Tuning a nanobody against Cas2

A methionine on one strand of the CRISPR-associated endoribonuclease Cas2 offers a binder both a backbone to pair with and a greasy side chain to lean against.

Target sequence: MDLNGYRIMWLFVFFDLPTETKKDRRNASQFRGNLLKDGFSMMQFSVYIRHCASSESADVHEKRIHQLLPPMGKVSILRITDKQFGNIMNFWGKAEVPKAPQPTQLELF

Starting nanobody: QLQLVESGGGLVQAGGSMRLSCAASRNVFFPEMGWHRQAPGKQRELVAKIEFGKTNYADSVKGRFTISRDNTKNTVYLQMNSLKVEDTAVYYCAALWQEGRGYYWGQGTQVTVSS

Predicted starting complex, target first:
């Protein structure tokens, strides 16, 4: 039995932040940047995730998010185990996938 | 700014082993990552993919190839054992991002299996 699947945690951070003014956009960008500095990765727009080696590590990073909250908007935090993470069901609608090698977006940088 | 960087390809004798790596930017987590390959004159085909913790393999590689993912390094690996001449192809790392509704592809790495 692999007990690491229950010890390793993932944090999911969901947010809906104002972007109407220049200050709003700066605050949102700063929050996202702070998440990246803390080891989060963007999974999709407004959803950032982090691998945490233990529940204690997850507690630390949750506390840091609380300290980094933007002045306005909504931020939600979800914690799940690595086993639950591995069991995420992901469904695609009728997705169109490029057929040929398409390095264009990655090579332009 | 999304970049997939492949490594590990080359020349290997039939029956041998080889490991491919693909690193994605640590700023982005792709729910699905995997490997496709294209032999000369053939269409690109799925070899293996991993979506969160679930894996899928092409029938031609089951039992010989293993895909794995190190989420702390945002890197996917393809361990290829018992290689056959028929496995000769350019191998491409692929990642699927919902926003674009399509795959991001690496540059490709040549794997050549000699008899």
């Amino acid at each position: 039995m692999d007990l690491n699947g229950y010890r390793i945690m993932w944090l999911f951070v969901f947010f809906d932040l104002p972007t109407e003014t220049k200050k709003d956009r700066r605050n949102a960008s700063q929050f996202r940047g702070n998440l990246l500095k803390d080891g989060f990765s963007m999974m999709q727009f407004s959803v950032y995730i982090r691998h945490c080696a233990s529940s204690e590590s997850a507690d630390v990073h949750e506390k840091r998010i609380h300290q980094l909250l933007p002045p306005m908007g909504k931020v939600s935090i979800l914690r799940i185990t690595d086993k639950q993470f591995g069991n995420i069901m992901n469904f695609w609608g009728k997705a169109e996938v490029p057929k040929a090698p398409q390095p264009t977006q990655l090579e332009l940088f | 700014q999304l970049q997939l960087v492949e490594s590990g390809g080359g020349l290997v004798q039939a029956g041998g082993s080889m490991r491919l790596s693909c690193a994605a930017s640590r700023n982005v987590f792709f729910p699905e990552m995997g490997w496709h390959r294209q032999a000369p004159g053939k269409q690109r085909e799925l070899v293996a993919k991993i979506e969160f913790g679930k894996t899928n393999y092409a029938d031609s590689v089951k039992g010989r190839f293993t895909i794995s993912r190190d989420n702390t390094k945002n890197t996917v690996y393809l361990q290829m054992n018992s290689l056959k001449v028929e496995d000769t192809a350019v191998y491409y790392c692929a990642a699927l991002w919902q926003e674009g509704r399509g795959y991001y592809w690496g540059q490709g790495t040549q794997v050549t299996v000699s008899s």

Every structure and outcome here comes from computation, not measurement. Numbering is sequential along each chain and follows no antibody scheme.

That methionine is target Met42, which meets the binder's CDR1 and CDR3 loops, while CDR2 lies along target Phe85 to Asn90. Each step modifies the current lead, initially the starting nanobody.

Problem: Binder Val28 grazes target Ser41 and Met42, and binder Leu96 rests on target Trp92. Does V28N with L96V increase predicted binding, decrease it or leave it unchanged?

Solution: It decreases sharply, with no reliable pose. A shorter valine may lose the tryptophan contact, but either change could be responsible.

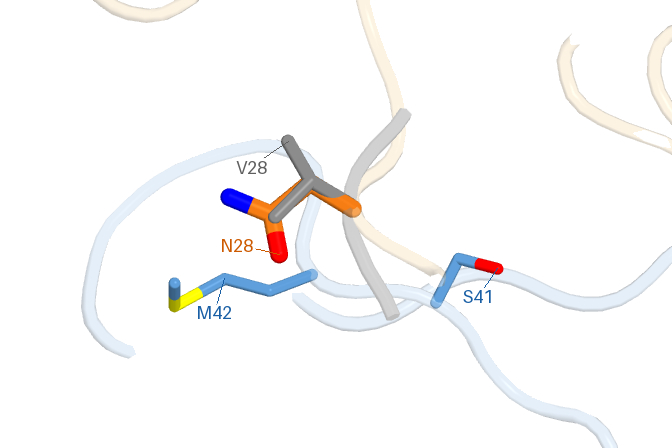
V28N overlaid on the earlier pose near target Ser41 and Met42, with the old side chain gray, the new orange and target residues blue. Throughout, dashed lines are the polar contacts of just the one model drawn; only those that persist from model to model count as bonds in the text.

Problem: Binder Asn27 and Phe29 both hydrogen-bond to target Met42, backbone to backbone. The first also touches target Leu36, the second target Met43, Ile49 and Phe85. Does N27R with F29L help?

Solution: No, predicted binding is far worse, and the binder cannot be placed confidently. Arginine may crowd its site, or leucine may underfill the hydrophobic patch.

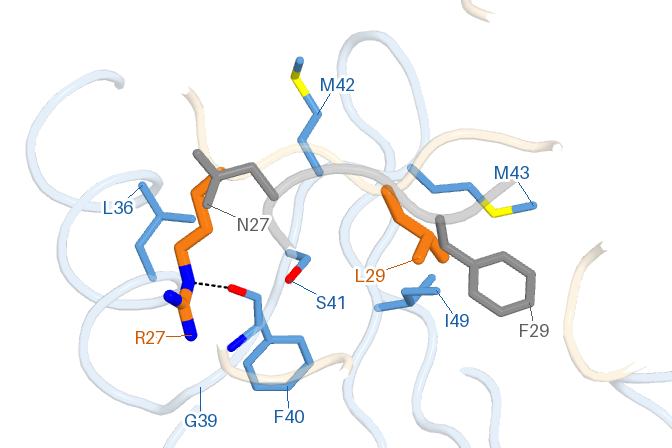
N27R and F29L near target Leu36, Met42, Met43 and Ile49.

Problem: Binder Gln98 in CDR3 brushes target Gln44 and Trp92. Is Q98F worth synthesizing for tighter binding?

Solution: Probably not; predicted binding looks unchanged, so the current lead stays. The ring settles against target Gln44 and the pose shifts. Binder Asn27 gains hydrogen bonds while binder Arg26 and Gly53 lose theirs, perhaps an even trade.

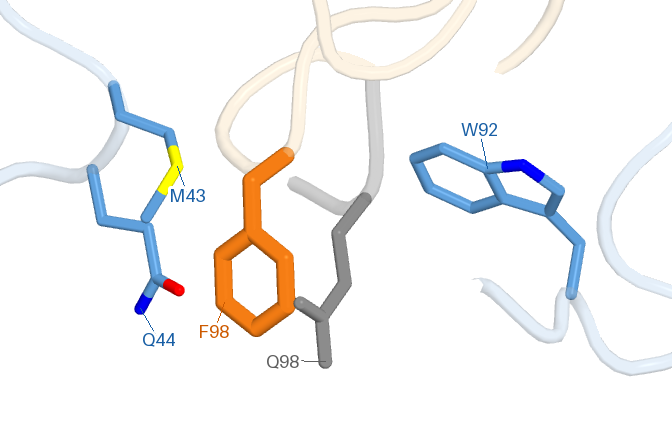
Q98F beside target Met43, Gln44 and Trp92.

Problem: Binder Asn27 sits against target Leu36 and pairs with target Met42. Is N27I likely to gain or lose affinity?

Solution: A large loss is predicted, with no dependable pose. A branched, nonpolar side chain may fit poorly beside the target's backbone.

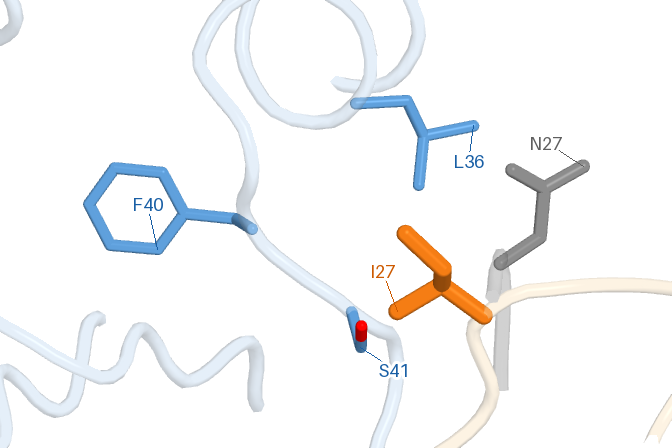
N27I overlaid on the earlier pose near target Leu36, Phe40 and Ser41.

Problem: Binder Lys54 in CDR2 leans on target Asn87. How would you classify the effect of K54R?

Solution: Predicted binding increases, and this becomes the current lead. Arginine hydrogen-bonds to the backbone of target Asn87 and touches target Met89, probably helped by its longer reach and broad, donor-rich tip.

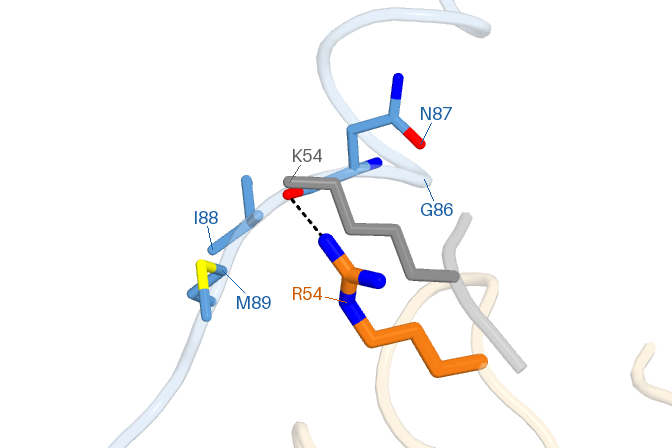
K54R beside target Asn87 and Met89.

Problem: Binder Asn27 still contacts target Leu36 and Met42. Does N27Q improve binding?

Solution: No, it is predicted to bind worse. Glutamine keeps those contacts and adds hydrogen bonds to the backbone of target Leu36 and Phe40, but the pose shifts and binder Arg26, Phe52 and Gln98 each lose a contact. The extra length may displace the binder.

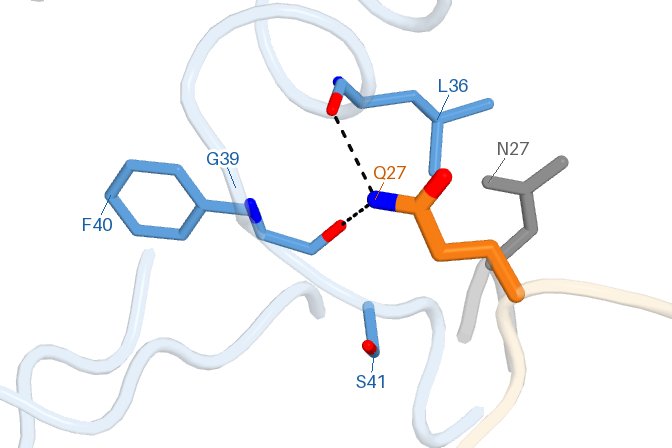
N27Q near target Leu36, Phe40 and Ser41.

Problem: Binder Glu51 hydrogen-bonds to target Asn90, and binder Glu99 lies against target Phe45. Is E51N with E99I worth making?

Solution: No, weaker binding is expected. Binder Asn51 keeps the bond, but isoleucine only skims target Phe45 in a shifted pose. That looser packing may contribute, though neither change is tested alone.

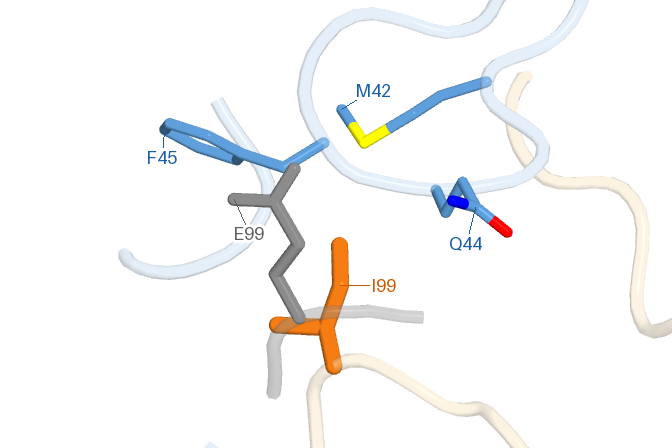
E99I near target Met42, Gln44 and Phe45.

Problem: Binder Phe52 nestles among target Met43, Phe85, Gly86, Ile88 and Asn90, while binder Arg101 has no lasting contact. Should F52V with R101Q gain or lose affinity?

Solution: It is predicted to lose heavily, and no convincing pose emerges. Valine plausibly leaves the ring's space empty, although the second change may also matter.

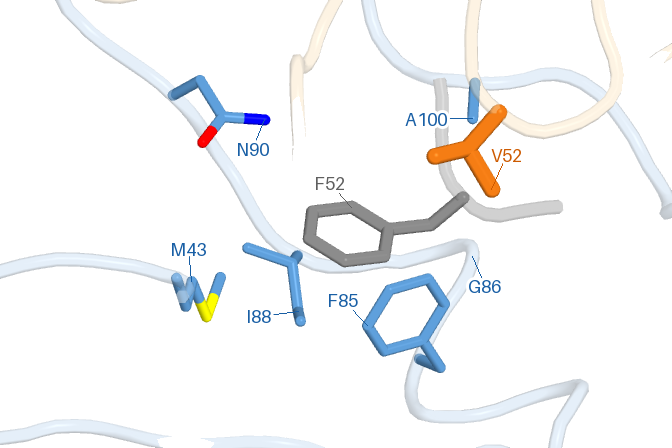
F52V among target Met43, Phe85, Gly86 and Ile88.

Problem: Binder Arg26 bonds through its backbone to target Ser41, and binder Gly100 grazes target Trp92. Does R26K with G100T raise binding, lower it or do neither?

Solution: Predicted binding rises, and both changes join the current lead. Lysine keeps the backbone bond, threonine brushes target Lys99, and binder Arg101 now rests on target Trp92. Threonine may steady CDR3, but neither change can take sole credit.

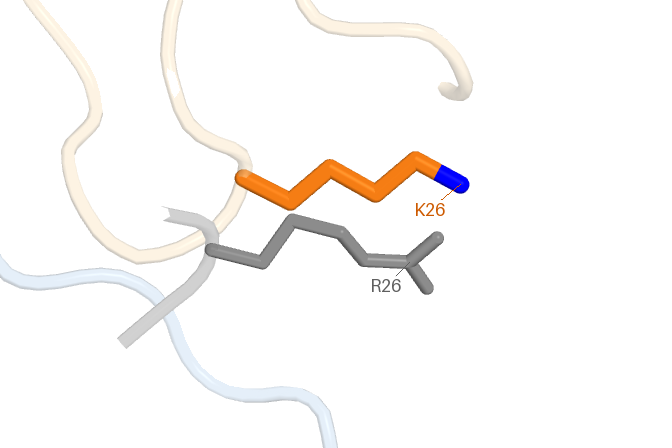
R26K, with no target residue close enough to draw.

Problem: Binder Phe52 contacts target Met43, Phe85, Gly86 and Ile88. Does F52P make a better binder?

Solution: No, computed binding falls steeply, leaving no trustworthy pose. Like valine, proline probably cannot fill the aromatic ring's place, and it may also distort CDR2.

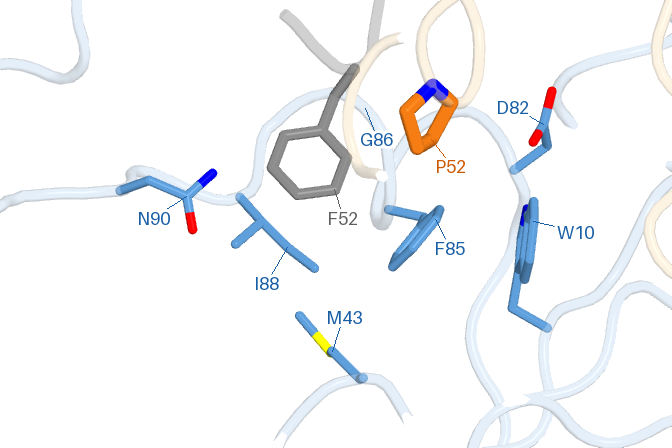
F52P among target Met43, Phe85, Gly86 and Ile88.

Problem: Binder Phe29 pairs with target Met42 and covers target Met43, Ile49 and Phe85. Does F29S merit synthesis?

Solution: No, predicted binding is much worse, with no reliable placement. Small, polar serine presumably leaves the hydrophobic patch uncovered.

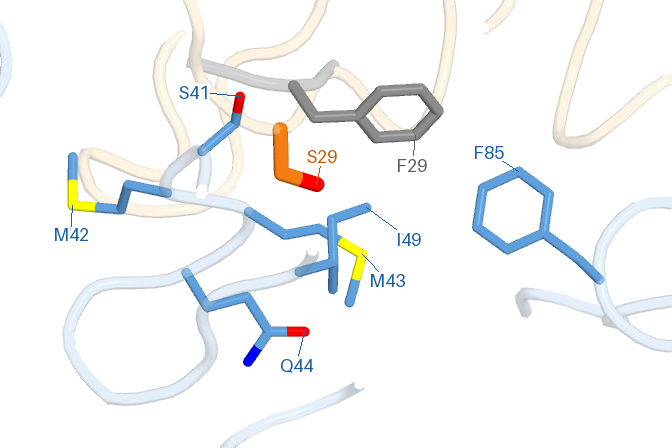
F29S overlaid on the earlier pose near target Met43, Ile49 and Phe85.

Problem: Binder Glu99 touches target Gln44 and Phe45, bonding to the latter's backbone. Binder Tyr104 rests on target Pro101 and bonds to the backbone of target Gln102. Would E99R with Y104N gain or lose affinity?

Solution: A loss is predicted. The pose shifts, arginine moves to target Trp92, Gly93 and Ala95, and asparagine finds no steady partner. The new contacts apparently fail to replace the old.

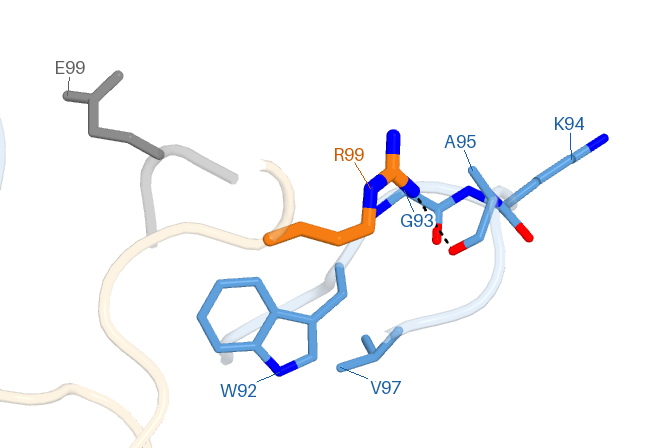
E99R near target Trp92, Gly93 and Ala95, with the old binder overlaid on the new pose.

Problem: Binder Phe30 in CDR1 makes no persistent target contact. Is binding increased, decreased or unchanged by F30W?

Solution: Predicted binding decreases. Tryptophan makes no lasting contact either, yet binder Pro31 leaves target Met43 and binder Glu51 loses its bond to target Asn90. Direct contacts do not explain this; the larger ring may nudge neighbouring loops.

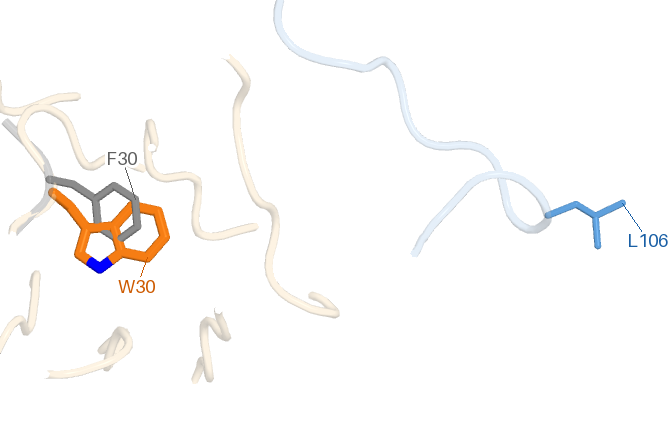
F30W near target Leu106.

Problem: Binder Glu99 holds target Gln44 and Phe45, and binder Tyr104 holds target Pro101 and Gln102. Does E99D with Y104D improve binding?

Solution: No, it is predicted to be far worse. In a shifted pose, binder Asp99 touches target Trp92 and binder Asp104 has no stable contact. Both may be too short for the former partners.

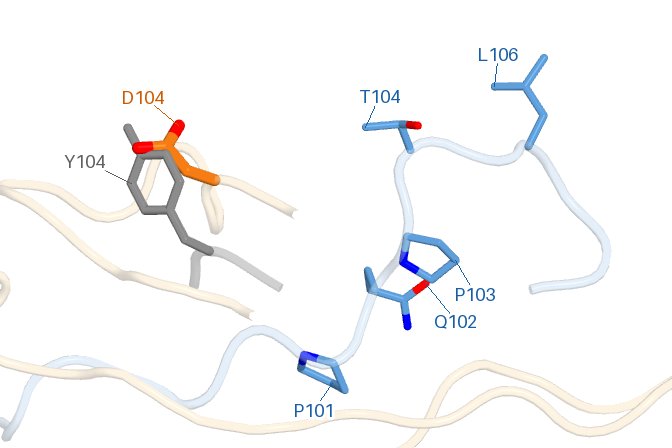
Y104D near target Pro101, Gln102 and Pro103.

Problem: Binder Arg54 bonds to the backbone of target Asn87, and binder Gln98 now bonds to target Gln44 and Asn90. Is R54I with Q98Y worth synthesizing?

Solution: No, much weaker binding is expected, and the pose is uncertain. Isoleucine's side chain cannot hydrogen-bond and tyrosine may not reproduce glutamine's bonds, so either could contribute.

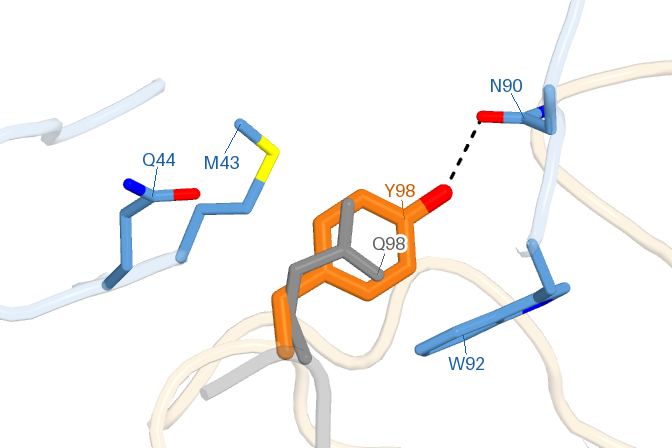
Q98Y near target Gln44, Asn90 and Trp92.

Problem: Binder Lys26 bonds through its backbone to target Ser41, and binder Phe52 sits among target Met43, Phe85, Gly86 and Ile88. Is K26S with F52H likely to gain or lose affinity?

Solution: A large loss is predicted, without a credible pose. Histidine may be too small and polar for this patch, though its effect is not isolated.

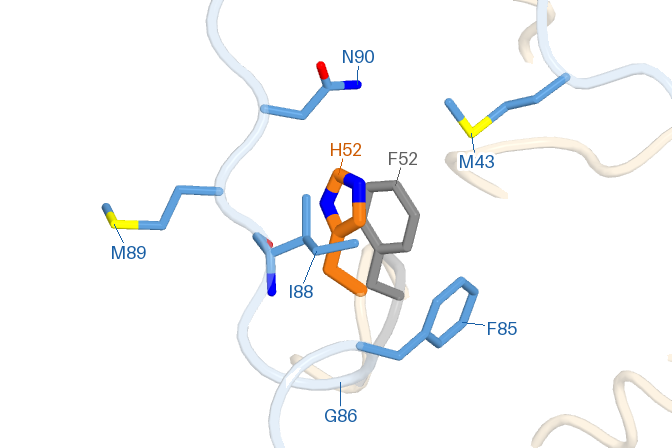
F52H overlaid on the earlier pose near target Met43, Phe85 and Ile88.

The best design overall carries R26K, K54R and G100T. It is predicted to bind better than the start, with moderate confidence in its interface.

Final nanobody: QLQLVESGGGLVQAGGSMRLSCAASKNVFFPEMGWHRQAPGKQRELVAKIEFGRTNYADSVKGRFTISRDNTKNTVYLQMNSLKVEDTAVYYCAALWQETRGYYWGQGTQVTVSS

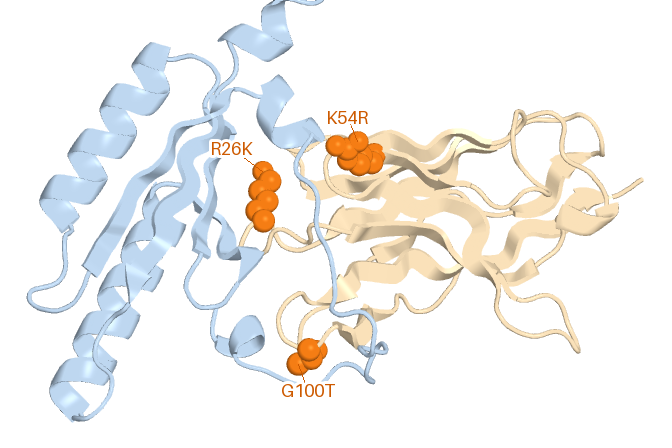
The final complex, with the target pale blue, the binder pale orange and side chains that differ from the start as orange spheres.

Against Cas2, the predictions favor phenylalanines at binder positions 29 and 52, covering the hydrophobic surface around target Met43 and Phe85. They favor compact, polar asparagine at binder position 27, where CDR1 pairs with target Met42, and arginine at binder position 54 to reach the backbone of target Asn87. In CDR3 they support keeping binder Glu99 and Tyr104, with their mix of packing and hydrogen bonds, though that evidence comes from paired changes, as it does for binder Lys26 and Thr100. They disfavor shrinking either aromatic anchor, lengthening or branching binder residue 27, and enlarging binder residue 30. New contacts that shift the pose and cost existing ones bring no predicted gain.